Tuning a minibinder against a HigA antitoxin

The starting design is a 67-residue minibinder that lays two helices against a bacterial addiction module antidote protein of the HigA family.

Target sequence: MIEIKVRHSAGEFLKTMILEERGLTQKWLAQEIGCAERKISEICNNKRGMSAKFALDLERVFGISAELWVTMQAKWELKNARDLAA

Starting design: QKKKKKDEKRKLIYPIVDSLLIAFNKAMKALKAEGGGGDPSVEEIIEVLIDIVIELLDELFDIKKSL

The binder's second helix makes most of the contacts. Its Ile50, Val53, Ile54 and Leu57 cover a largely hydrophobic target surface that includes Phe13, Leu68, Thr71 and Met72, while its Asp58, Glu59 and Asp62 gather around the target's Arg7. The first helix lies alongside, with Leu21 against the target's Phe13 and Ile64, and Phe24 against Ser65 and Leu68.

All structures and outcomes here are computed predictions, so real binding may differ. Each variant is built on the current lead, the best design up to that point, and compared with it.

Variant 1. F61H changes a second-helix residue that rests against the target's His8, Glu12, Phe13, Thr16 and Met17. Once it is made, the binder is predicted to grip more tightly, and this becomes the current lead. His61 keeps the same neighbors, and the binder's Lys64 gains a hydrogen bond to the target's Thr16 backbone and a salt bridge with Glu20. A polar ring may suit this partly polar site better than a purely hydrophobic one.

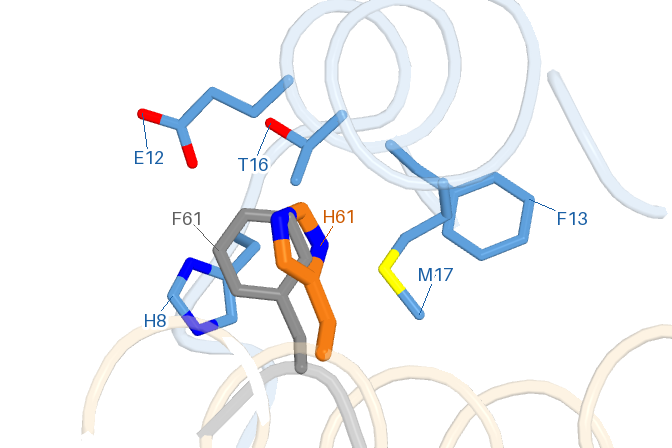
F61H beside the target's His8, Glu12, Phe13, Thr16 and Met17, with the old side chain gray, the new one orange and target residues blue. These views use one predicted model apiece and draw its polar contacts as dashes; the text goes by what most predictions agree on, which may be fewer bonds.

Variant 2. I13L alters a first-helix residue that only grazes the target's Met17. The swap doesn't appreciably move predicted binding and is not kept. Leu13 makes no lasting contact with the target, so there is probably little at stake in exchanging these similar side chains.

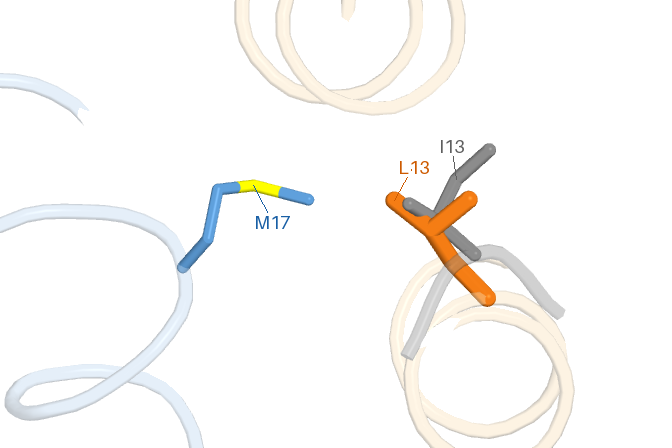
I13L near the target's Met17.

Variant 3. L57Y and D58T change neighbors on the second helix. Leu57 sits against the target's Phe13 and Leu68, while Asp58 touches Val6, pairs with Arg7 and hydrogen-bonds to the backbone of Arg7 and His8. This binder is predicted to fall far short of the current lead, and it cannot be placed reliably on the target. Added bulk at 57, lost charge at 58 or both could be responsible.

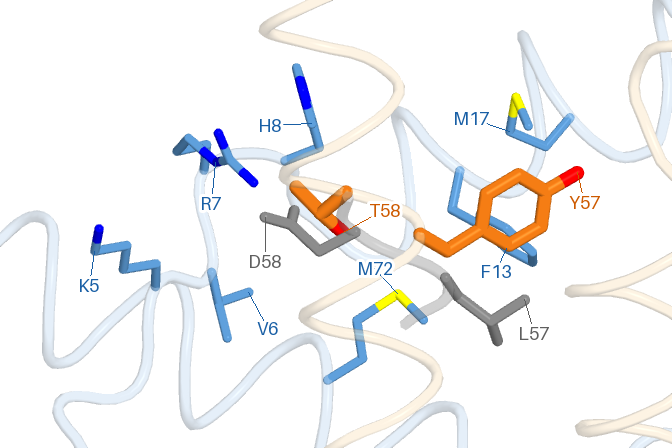
L57Y and D58T laid onto the current lead's pose, near the target's Arg7, His8, Phe13 and Met72.

Variant 4. I54E puts an acid in place of a side chain nestled among the target's Leu68, Thr71, Met72 and Lys75. With it, the modelled binder holds the target far less firmly, and no trustworthy arrangement emerges. Burying a charge against leucine and methionine probably costs more than the nearby lysine could repay.

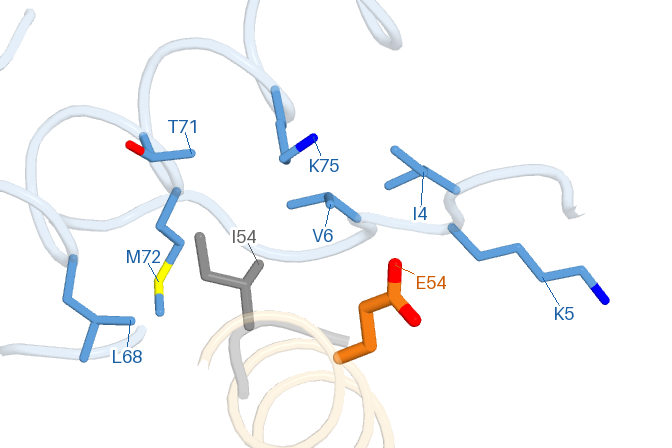
I54E laid onto the current lead's pose, among the target's Leu68, Thr71, Met72 and Lys75.

Variant 5. D58G and E59R replace two acids that form salt bridges with the target's Arg7. In the computational screen, the pair is predicted to weaken binding sharply. Gly58 hardly reaches the target's His8, Arg59 only brushes Arg7, and the binder's His61 loses touch with Phe13. Removing the hydrogen bonds to the target's loop while setting one positive charge beside another is a plausible cause.

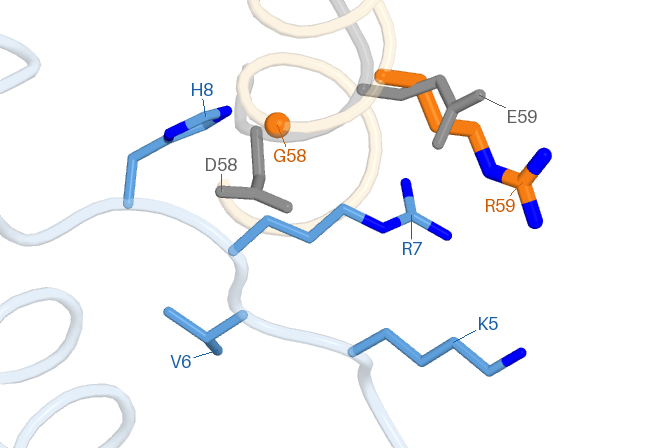
D58G and E59R beside the target's Lys5, Val6, Arg7 and His8.

Variant 6. D51N neutralizes a second-helix residue that pairs with the target's Lys75. Per the model, affinity probably stays about the same, and the current lead stands. Asn51 lies against Lys75 and hydrogen-bonds to it, which apparently serves as well as the salt bridge.

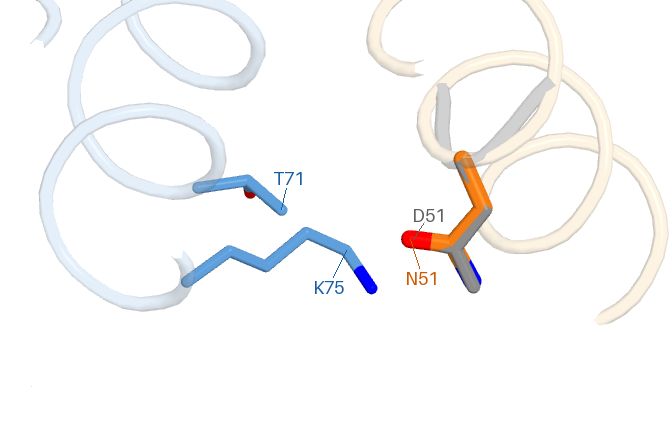
D51N with the target's Thr71 and Lys75.

Variant 7. Y14N and H61K each remove a ring. Tyr14, on the first helix, lies against the target's Glu21 and Arg22 and hydrogen-bonds to the latter, while His61 occupies the site between the target's His8 and Met17. Once both are made, the predicted grip is looser than the current lead's. Asn14 hydrogen-bonds to Glu21 and Lys61 to Thr16, but Lys61 misses Phe13, and the binder's Lys64 lets go of Thr16. A flexible chain may fill the site less well than a ring, though Y14N could also contribute.

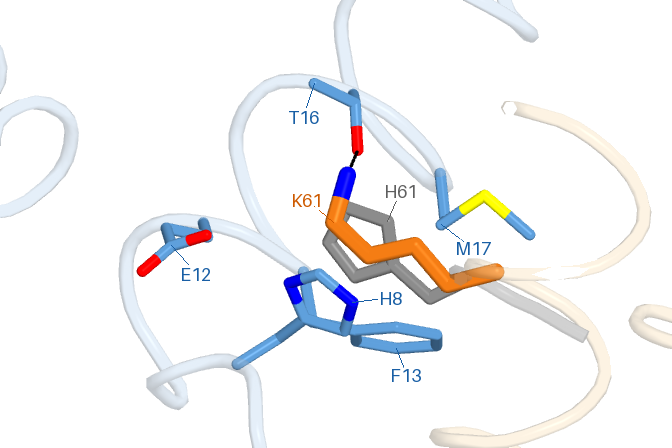
H61K among the target's His8, Glu12, Phe13, Thr16 and Met17.

Variant 8. V53G and L60D remove two hydrophobic side chains from the second helix. Val53 touches the target's Leu68, and Leu60 just skims Met17. Together they severely impair predicted binding, leaving no dependable model of the complex. Glycine tends to destabilize helices and aspartate is a poor substitute in hydrophobic packing, so the binder's own fold may suffer.

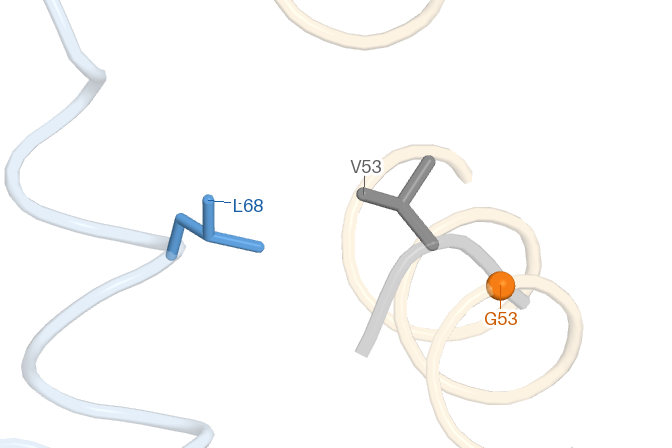
V53G laid onto the current lead's pose, next to the target's Leu68.

Variant 9. K32N replaces a first-helix lysine that forms a salt bridge with the target's Glu67. The resulting binder roughly matches the current lead in predicted affinity and is set aside. Asn32 has no consistent partner on the target, suggesting that the bridge adds little, as is common for charge pairs exposed to water.

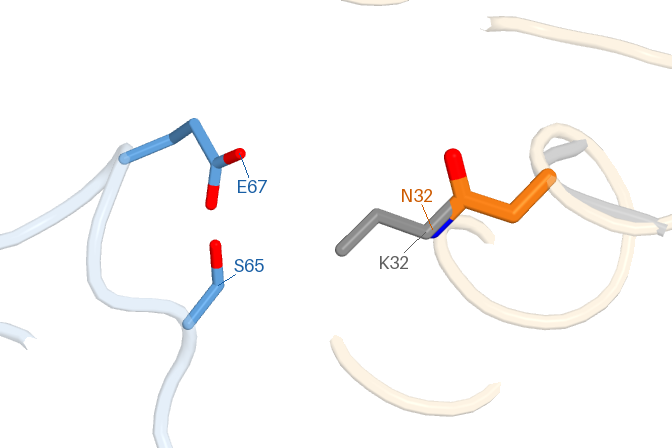
K32N near the target's Ser65 and Glu67.

Variant 10. Y14A trims the tyrosine lying on the target's Glu21 and Arg22, and L57I reshapes the leucine against Phe13 and Leu68. With both, the binder is expected to hold about as firmly, so neither is kept. Ala14 scarcely meets Glu21, but the binder's Asp18 now pairs with Arg22, and Ile57 still touches Phe13. The tyrosine seems dispensable and the similarly sized isoleucine acceptable, although opposing effects could be cancelling.

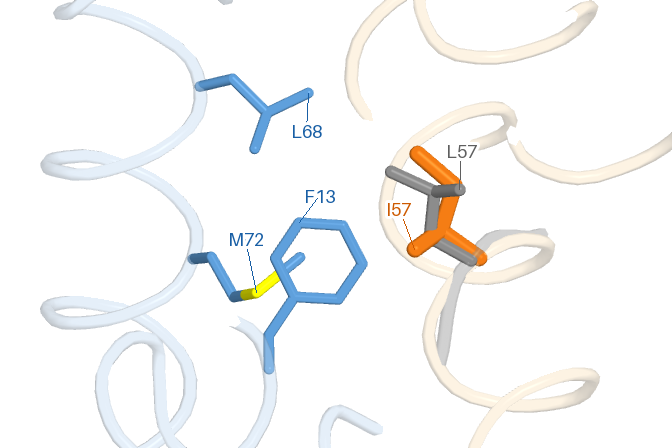
L57I with the target's Phe13, Leu68 and Met72.

Variant 11. Y14S and F24T shrink two first-helix aromatics, one against the target's Glu21 and Arg22, the other against Ser65 and Leu68. The calculations predict weaker binding. Ser14 only grazes Glu21, Thr24 has no stable contact, and the binder's Val53 and Ile50 slip off the target's Leu68 and Thr71, respectively. Since alanine at 14 appears tolerable, the loss of hydrophobic cover at 24 is the likelier cause, though it is not tested alone.

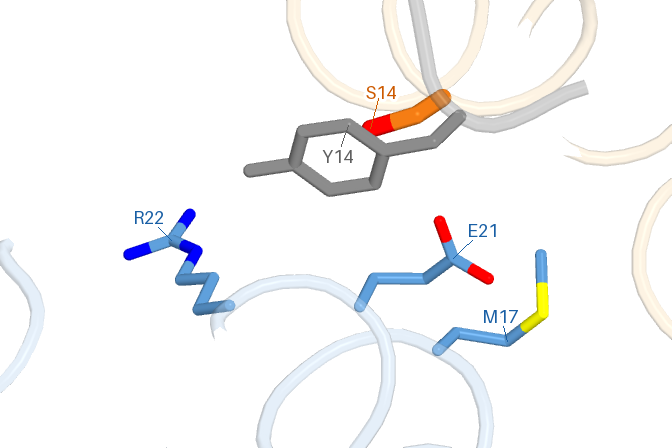
Y14S near the target's Met17, Glu21 and Arg22.

Variant 12. D58G and E59Y again replace the two acids facing the target's Arg7, this time with an aromatic at 59. Per the model, they probably lower affinity. Gly58 makes only glancing contact with the target's His8, and Tyr59 finds no steady partner. The drop is smaller than in variant 5, which differs only in having arginine at 59, consistent with an extra penalty for positive charge near Arg7.

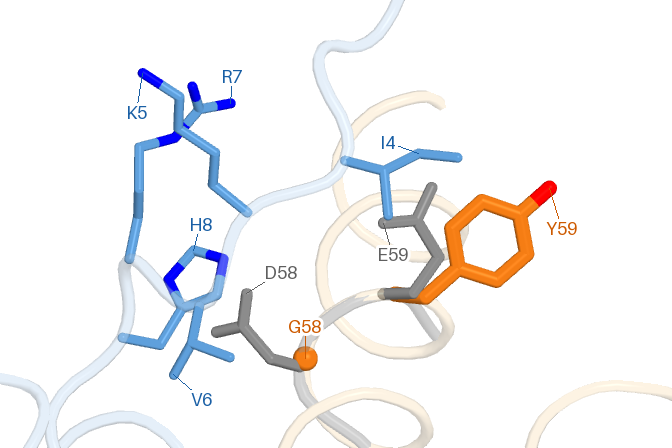
D58G and E59Y beside the target's loop from Ile4 to His8.

Variant 13. L60T changes, on its own, the leucine that skims the target's Met17. Once it is made, the binder is predicted to grip far more loosely and has no reliable placement. So slight a contact does not explain the result. Leu60 may instead brace the binder's helices, a job that neither threonine nor aspartate would do well.

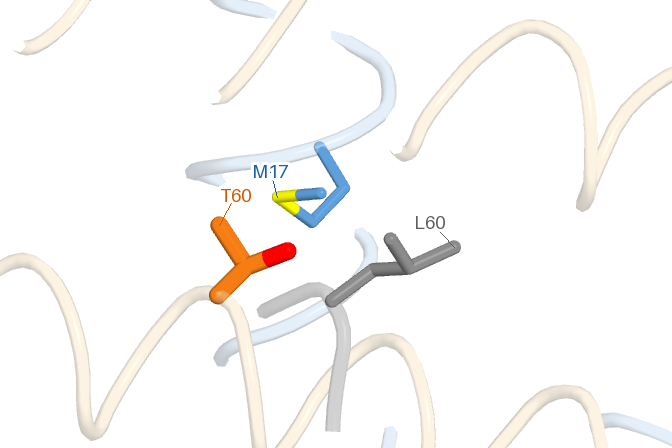
L60T laid onto the current lead's pose, near the target's Met17.

Variant 14. L57Y, now alone, enlarges the residue against the target's Phe13 and Leu68. It greatly impairs predicted binding. Tyr57 reaches the target's His8, Phe13, Met17 and Met72 and hydrogen-bonds to the Phe13 backbone. However, the binder's Ile54 loses Leu68, and Asp58 loses both Val6 and its salt bridge with Arg7. The ring seems too bulky, gaining contacts at its neighbors' expense, and it could by itself account for variant 3.

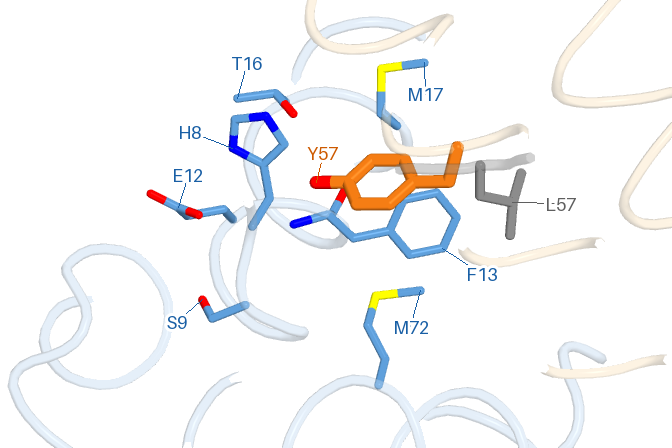
L57Y among target residues including His8, Phe13, Met17 and Met72.

Variant 15. Y14S shortens the residue on the target's Glu21 and Arg22, while H61F restores the original ring between the target's His8 and Met17. This binder underperforms the current lead in the prediction. Ser14 touches Glu21, and Phe61 has the same neighbors as the histidine, so the contacts say little about why. The result agrees with the preference for histidine in variant 1, though the serine's share is unknown.

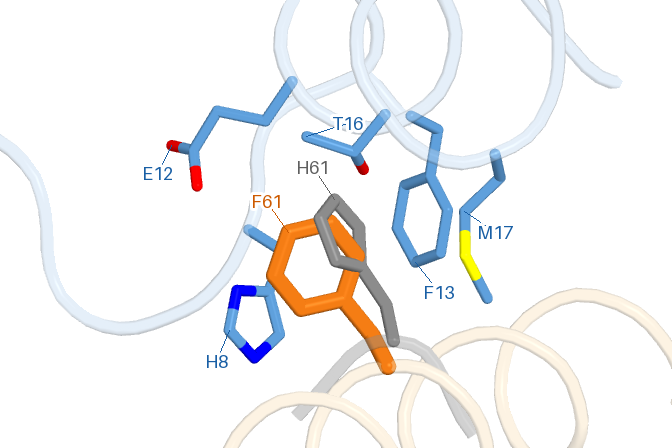
H61F with the target's His8, Glu12, Phe13, Thr16 and Met17.

Variant 16. Y14S comes with I54V, which removes one carbon from the residue among the target's Leu68, Thr71, Met72 and Lys75. With these, the binder is predicted to hold more firmly, and it becomes the current lead. Ser14 touches Glu21, and Val54 keeps all its neighbors except Lys75. New salt bridges join the binder's Glu55 to Lys75 and its Asp18 to Arg22, while the one from its Lys32 to Glu67 disappears. Smaller side chains may make room for the new pairs, but neither mutation can be credited alone.

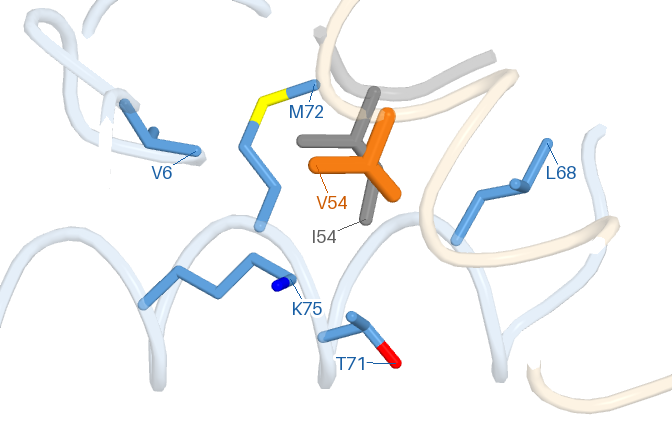
I54V with the target's Val6, Leu68, Thr71, Met72 and Lys75.

Variant 17. L21A and K64H alter one residue on each helix. Leu21 rests on the target's Ile64, while the binder's Lys64 lies along Thr16 and Met17, hydrogen-bonds to the Thr16 backbone and pairs with Glu20 and Glu21. In the screen, predicted binding weakens greatly. Ala21 still touches the target's Ile64 and His64 hydrogen-bonds to Glu21, but both salt bridges vanish, and the binder's Ile50 leaves Glu67 and Thr71. Lost charge, thinner hydrophobic packing or both may be to blame.

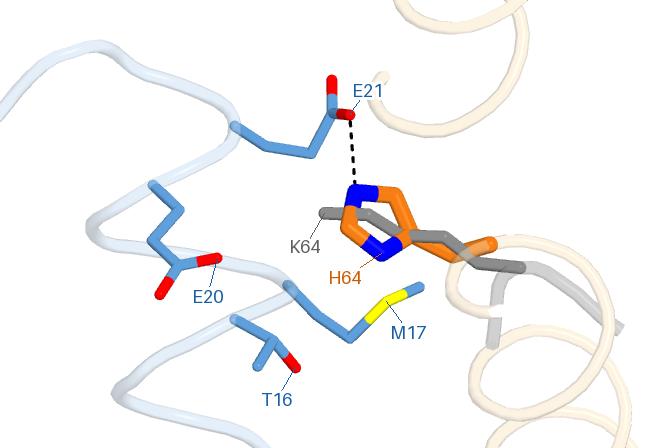
K64H beside the target's Thr16, Met17, Glu20 and Glu21.

The best design overall is variant 16, which carries Y14S, I54V and F61H. It is predicted to bind far better than the starting design, with a confidently modelled interface.

Final design: QKKKKKDEKRKLISPIVDSLLIAFNKAMKALKAEGGGGDPSVEEIIEVLIDIVVELLDELHDIKKSL

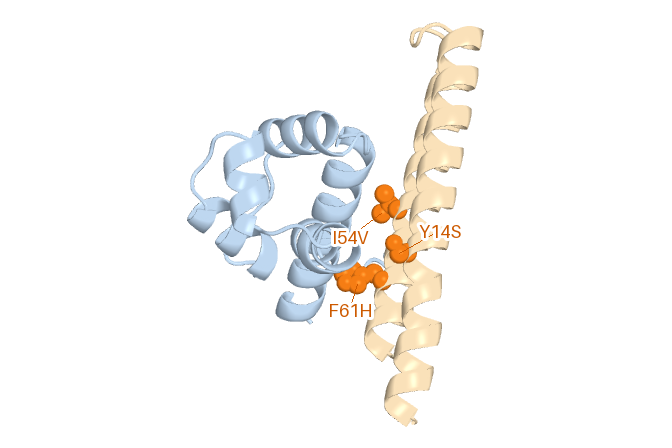
The final complex, with the target pale blue, the binder pale orange and the side chains that differ from the start as orange spheres.

For this target, the predictions favor medium-sized hydrophobic side chains over its Phe13, Leu68 and Met72: valine or isoleucine at binder position 54, and leucine or perhaps isoleucine at 57. They favor keeping Leu60 despite its minimal contact. Leu21, Phe24 and Val53 also look worth preserving, although each is changed only alongside another mutation.

Around that patch, the models prefer histidine at binder position 61, acids at 58 and 59 facing the target's Arg7 loop, and probably lysine at 64 facing Glu20 and Glu21. Binder positions 13, 32 and 51 accept the substitutions tried, and 14 can be small. The main things to avoid are a charge at 54, a bulky ring at 57, a small polar residue at 60, and trading the acids beside the target's Arg7 for neutral or, especially, positive residues.